# A Minibinder on the Strand and Helix of a Weevil Peptidase

The surface covered by this binder was made of a short strand, a neighboring helix and the C-terminal tail of the target, a papain-family (C1A) peptidase domain protein from weevils (Curculionidae). All structures and outcomes described here were computed, not measured.

Target sequence: MNKSDAFAIENSGESYVDIAEADEKGLELAIATLGPVAAAIDASKDGFQFYSDGIYYDPDCGRTQAEMNHAVLVVGYGQEPNGQKYWLVKNSYGPQWGIGGYVRMAKDANNHCGIANEASYPLV

Starting binder, 85 residues: SSPPLRIHIEEKMVPKLADILLRMARYAIELGENAVIEVYITRKLAKKFAKIFKEKAKDHPELVEFVKKNVRYIGPGGEELDVLN

Predicted complex (target, then binder):
Amino acid sequence: MNKSDAFAIENSGESYVDIAEADEKGLELAIATLGPVAAAIDASKDGFQFYSDGIYYDPDCGRTQAEMNHAVLVVGYGQEPNGQKYWLVKNSYGPQWGIGGYVRMAKDANNHCGIANEASYPLV
Amino acid sequence: SSPPLRIHIEEKMVPKLADILLRMARYAIELGENAVIEVYITRKLAKKFAKIFKEKAKDHPELVEFVKKNVRYIGPGGEELDVLN
């Protein structure tokens, strides 16, 4: 999947919020105060493809803009009782994948899988 | 420093910008955190925003102070605008 085909996020000609590259604090602020945010990730690792539950973390997941290859919707965030933080991410692999079609991706883990690299929210 | 969250505003969203900044301020203050926010806006629209924001925020001095400290306004030429004094 070409990055440009998956990440045609810049379609608003008027008003929008842009999260600076790798800024997970900005992404959190946007989700908390605006709503779900379109983002891009590196979804190329087998752990993502076969994700079923838990918090997804792969130290080899790409974090650079060139490694982003899959568009997702970040709909929320949370924290497990053990202190581990996660982004709640809606995927496009159907409801049988992951947790009802969702994945919990490591949050505040140094921009894991590039979650904050190409995030934006159109204002309508 | 942290990278900025960037908000791009055209005319129809000027009233909503005030609500957005107040919501962002309240959230960040509750967490005990600062924010780095840049608002990309024309000088004309910034004047309209300032009037709306001052009215909506008149009873919330702590939110006003947060916005004054954490938000910068950037004009079309990249110049920083003095919007809330």

The binder's first strand paired with the target strand, Tyr16 to Asp18, while its first helix lay against target Leu29, Thr33, Leu34 and Leu123. Each step tested one mutation against the parent, meaning the best design up to that point.

## 1. R6Y

Binder Arg6, in the first strand, formed a backbone hydrogen bond and a salt bridge with target Asp18. In this binder, R6Y sharply reduced predicted binding. No reliable bound arrangement emerged. Tyrosine could not pair with the acid by charge, and its ring may have fitted poorly.

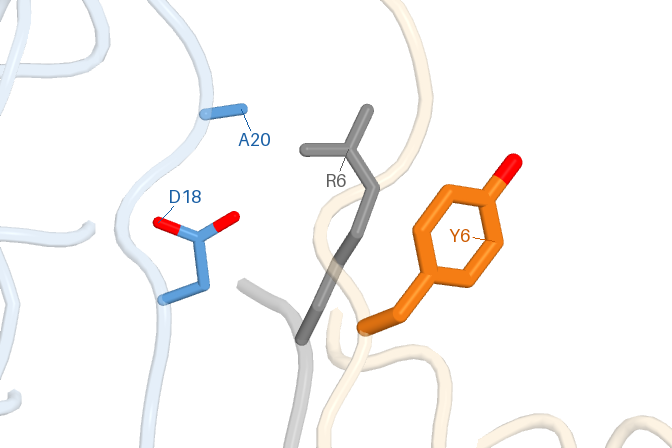
R6Y superposed on the parent's pose near target Asp18 and Ala20, with the old side chain gray, the new one orange and target residues blue. These views use one predicted model apiece and draw its polar contacts as dashes; only those that persist from model to model count as bonds in the text.

## 2. R23E

Binder Arg23, in the first helix, rested on target Thr33 and hydrogen-bonded to its backbone. The bottom line on R23E was much poorer predicted binding. The variant could not be placed with confidence. Thr33 lies near the end of a helix, where free carbonyls welcome a positive hydrogen-bond donor, a role that glutamate probably could not fill.

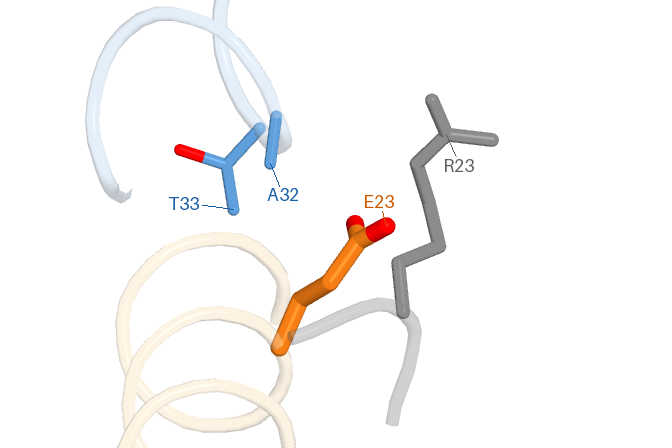
R23E beside target Ala32 and Thr33.

## 3. H8L

Binder His8 lay against target Tyr16, and their backbones were hydrogen-bonded. The H8L variant was predicted to be a far weaker binder than the parent. Its position on the target was uncertain. Leucine has the same backbone groups, so the loss may reflect a preference for a flat, polar ring beside the tyrosine.

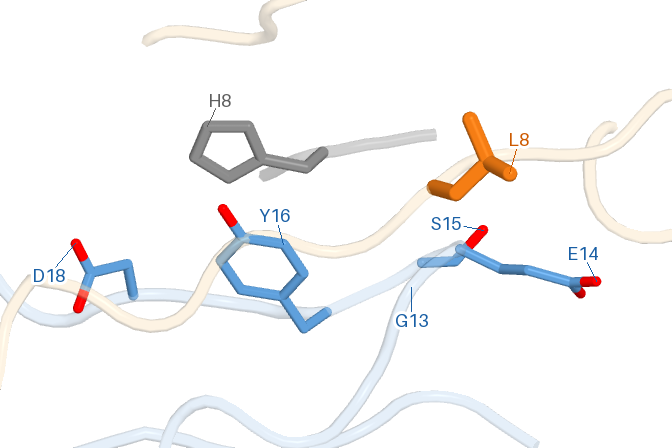
H8L superposed on the parent's pose near target Ser15, Tyr16 and Asp18.

## 4. L5R

Binder Leu5 reached from the first strand to target Val17, Gly26 and Leu29. In the L5R variant, the modelled interaction was greatly weakened. No dependable complex was obtained, plausibly because a long, charged side chain had entered a nonpolar recess between the target's strand and helix.

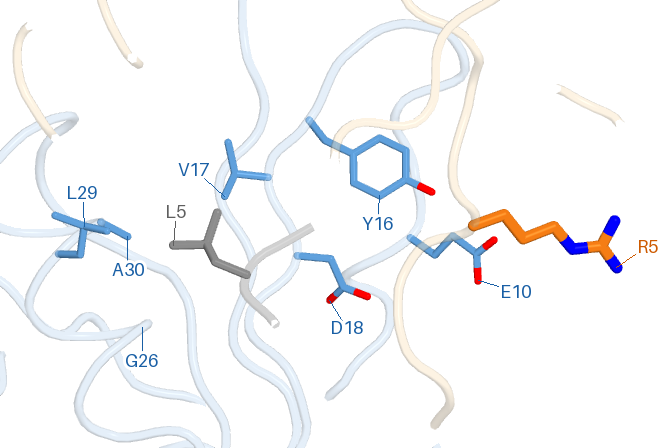
L5R superposed on the parent's pose near target Val17, Gly26 and Leu29.

## 5. Y27M

Binder Tyr27, in the first helix, hydrogen-bonded to target Glu28 and Tyr77 and covered Leu29, Ala32 and Thr33. With Y27M, the binder was predicted to bind much less tightly. Methionine kept only Ala32 and Thr33, and binder Leu5 lost touch with target Gly26. Both the ring's breadth and its hydroxyl were probably missed.

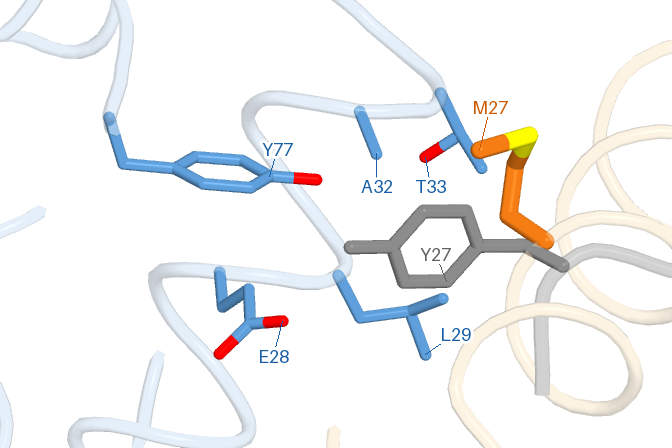
Y27M with target Glu28, Leu29, Ala32, Thr33 and Tyr77.

## 6. R6H

This mutation put histidine in place of binder Arg6, the backbone and salt-bridge partner of target Asp18. R6H reduced predicted binding. The backbone bond survived, but the salt bridge disappeared, as did the contact of binder Pro3 with target Ala20. Histidine cost less than tyrosine, perhaps because a smaller polar ring was easier to accommodate beside the acid.

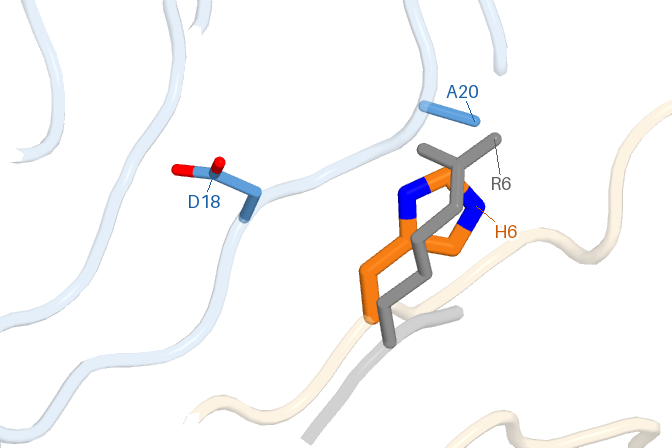
R6H beside target Asp18 and Ala20.

## 7. I7V

Binder Ile7, in the first strand, leaned on target Val17. For I7V, the computed verdict was much poorer binding. The model settled on no convincing placement. Removing a single carbon may have loosened the packing beneath the paired strands, although the one known contact hardly explained so large an effect.

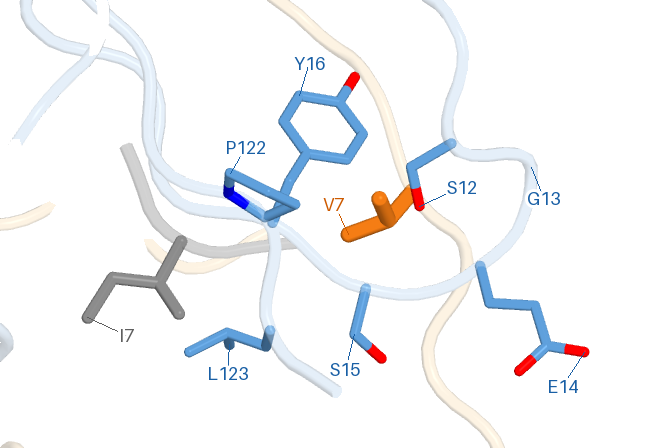
I7V superposed on the parent's pose near target Ser15, Tyr16 and Leu123.

## 8. L5K

Lysine replaced binder Leu5, which sat among target Val17, Gly26 and Leu29. The L5K variant was expected to bind far more weakly than the parent. Like the arginine variant, it had no well-defined binding position, suggesting that this recess could not compensate for burying a positive charge.

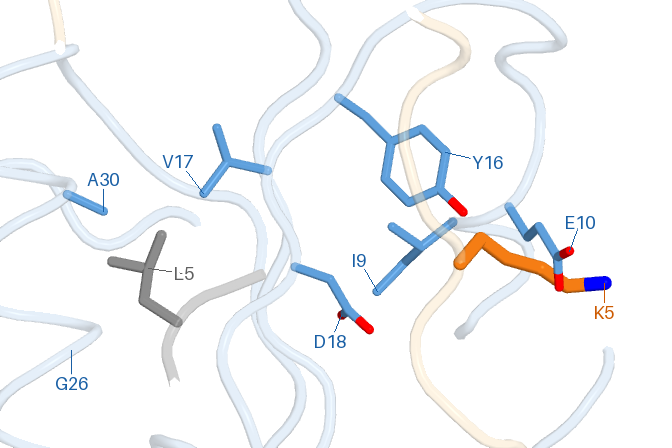
L5K superposed on the parent's pose near target Val17, Gly26 and Ala30.

## 9. E33M

Binder Glu33 lay in a loop and had no persistent contact with the target. In the E33M variant, the predicted interaction was strengthened. Methionine settled against target Glu28 and Leu29. It probably helped by covering more of the helix with a flexible, nonpolar chain, and perhaps by removing a like charge near Glu28. This variant became the parent.

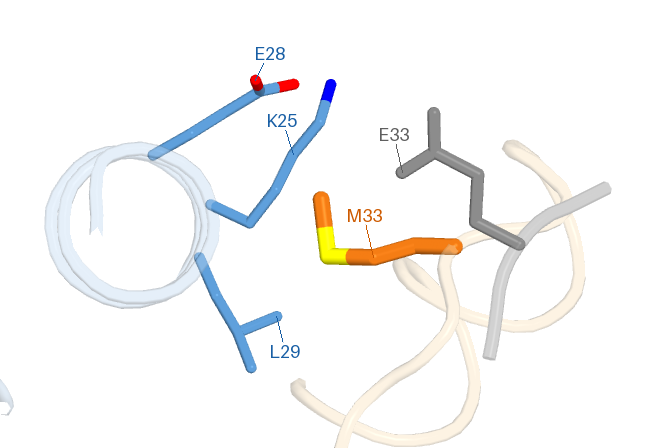
E33M with target Lys25, Glu28 and Leu29.

## 10. I9R

Binder Ile9, in the first strand, only grazed target Ser15 and Leu123. With I9R, the binder appeared in the prediction to bind much less tightly. No trustworthy pose resulted. Such light contacts did not account for the loss; isoleucine may have supported the binder's own core, where arginine would be disruptive.

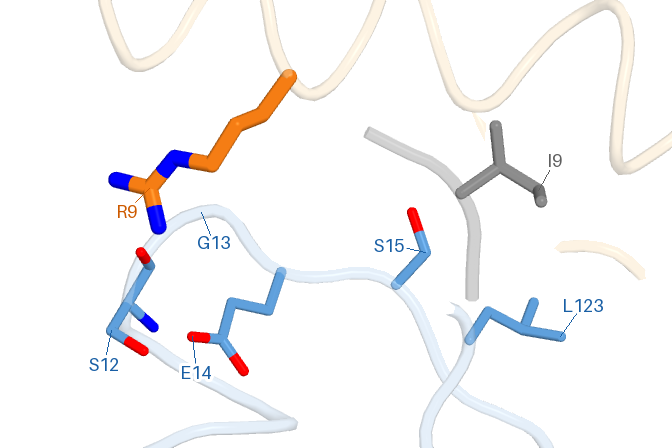
I9R superposed on the parent's pose near target Ser15 and Leu123.

## 11. Y27K

In the current parent, binder Tyr27 spanned target Glu28, Leu29, Ala32 and Thr33, with hydrogen bonds to Glu28 and Tyr77. In this binder, Y27K reduced predicted binding. Lysine touched only Ala32 and made no salt bridge with Glu28. Binder Met33 gained target Lys25, but binder Leu5 lost Ile19 and Leu29, and binder Arg23 no longer packed against Thr33. As with methionine, a slender chain seemed unable to replace the ring.

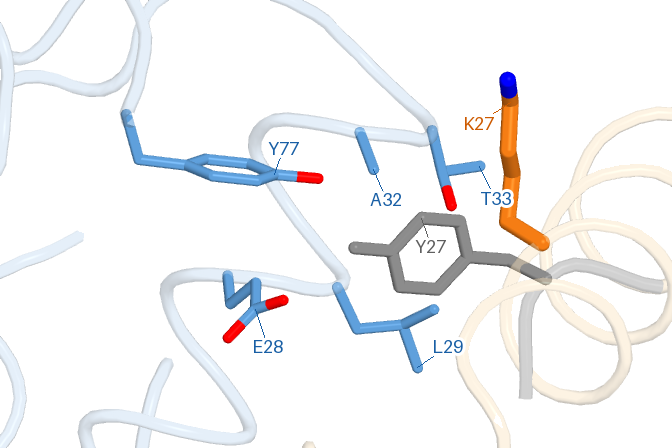
Y27K with target Glu28, Leu29, Ala32, Thr33 and Tyr77.

## 12. R23H

Histidine was substituted for binder Arg23, which lay along target Thr33 and bonded to its backbone. The bottom line on R23H was a steep fall in predicted binding. The bound geometry was left unresolved. Taken with the glutamate result, this suggested that the site needed arginine's reach, its positive charge or both.

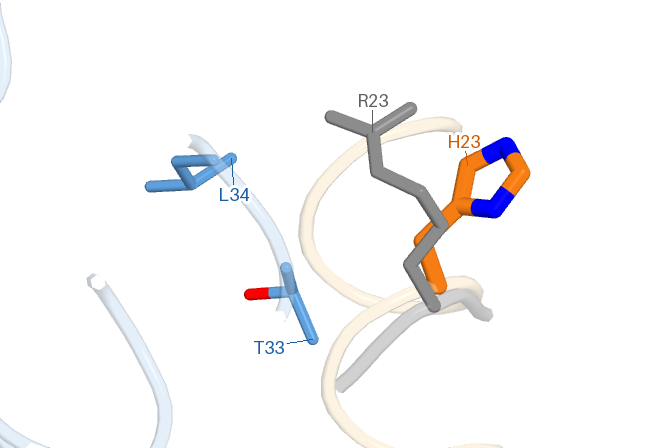
R23H beside target Thr33 and Leu34.

## 13. E10R

Binder Glu10, in a loop, touched target Gly13 and Glu14 and made a backbone hydrogen bond to Ser15. The E10R variant was about equal to the parent in predicted binding. Arginine kept the Gly13 contact and the Ser15 bond but lost Glu14. Charge reversal probably mattered little because the hydrogen bond came from the backbone. The parent was retained.

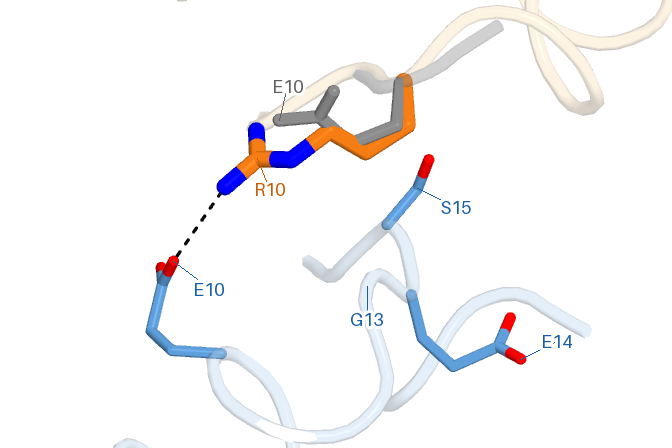
E10R with target Gly13, Glu14 and Ser15.

## 14. R6D

Binder Arg6 held target Asp18 through packing, a backbone hydrogen bond and a salt bridge. In the R6D variant, the computed interaction was severely weakened. No credible docking position remained. Two carboxylates on adjacent strands would be expected to repel each other, which may have disturbed the pairing.

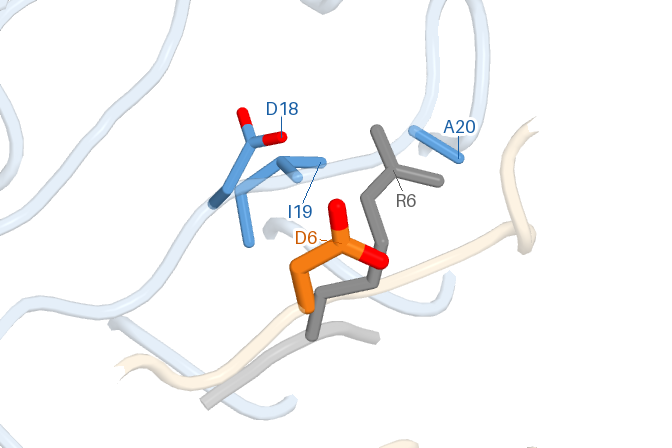
R6D superposed on the parent's pose near target Asp18, Ile19 and Ala20.

## 15. L5F

In this parent, binder Leu5 contacted target Val17, Ile19, Gly26 and Leu29. With L5F, the binder was modelled as binding much less tightly. Phenylalanine kept Val17, Gly26 and Leu29 but exchanged Ile19 for Ala30, and binder Arg6 lost its salt bridge. The rigid ring may have displaced the strand. All three replacements of Leu5 were larger, so size may have mattered as well as charge.

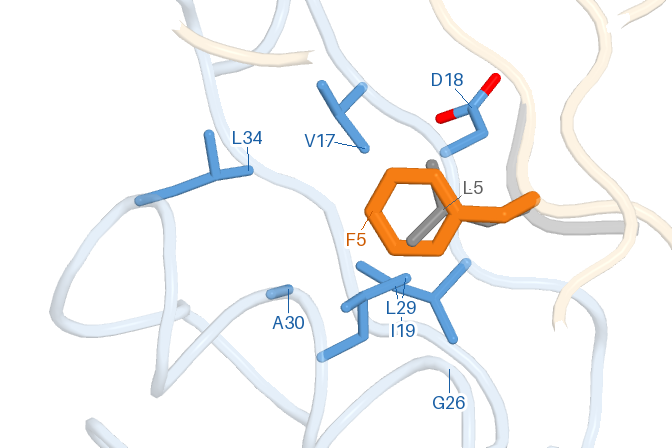
L5F with target Val17, Ile19, Gly26, Leu29 and Ala30.

## 16. A35V

Binder Ala35, in a loop, just brushed target Leu29. In this binder, A35V boosted predicted binding. Valine made firm contact with Leu29, its extra methyl groups probably filling a gap. The gain came even though binder Leu5 lost Leu29 and binder Arg6 lost its salt bridge to target Asp18, so that bridge was apparently not indispensable. The mutation was kept.

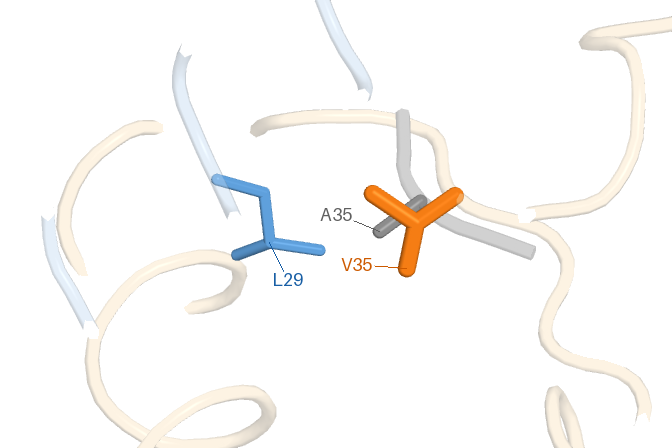
A35V beside target Leu29.

## What the target wants from a binder

The best design overall was E33M/A35V, which had a confidently modelled interface and was predicted to bind far better than the starting binder.

Final sequence: SSPPLRIHIEEKMVPKLADILLRMARYAIELGMNVVIEVYITRKLAKKFAKIFKEKAKDHPELVEFVKKNVRYIGPGGEELDVLN

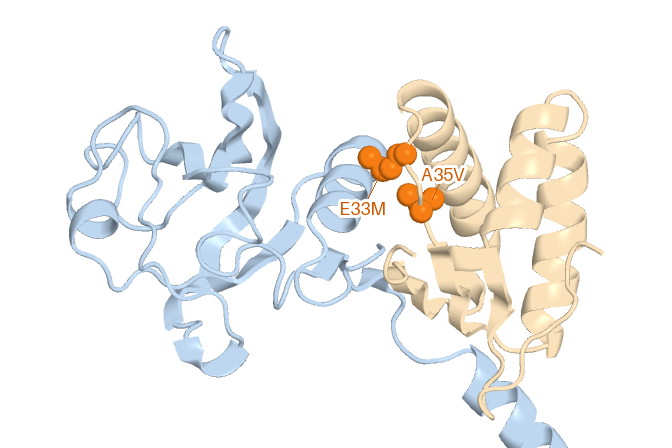
The final complex, with the target pale blue, the binder pale orange and the mutated side chains, Met33 and Val35, as orange spheres.

The predictions favored a binder strand paired through backbone hydrogen bonds with target Tyr16 and Asp18. Along that strand they preferred leucine at position 5, in the recess by target Val17 and Gly26, arginine at 6, histidine at 8, and isoleucine at 7 and 9. Position 10 accepted either glutamate or arginine.

On the binder's helix, they favored Arg23 as a long donor to the backbone of target Thr33, and Tyr27 as a broad ring that also bonded to target Glu28 and Tyr77. Binder Met13, Ile20 and Met24 together covered target Leu29, Leu34 and Leu123, but were never varied. Both predicted gains came from nonpolar loop residues, Met33 and Val35, that closed around target Leu29.

The changes to avoid, by these predictions, were charge or extra bulk at binder position 5, an acid or a ring at 6, a smaller side chain at 7, leucine at 8, arginine at 9, a shorter acidic or neutral residue at 23, and loss of the tyrosine at 27.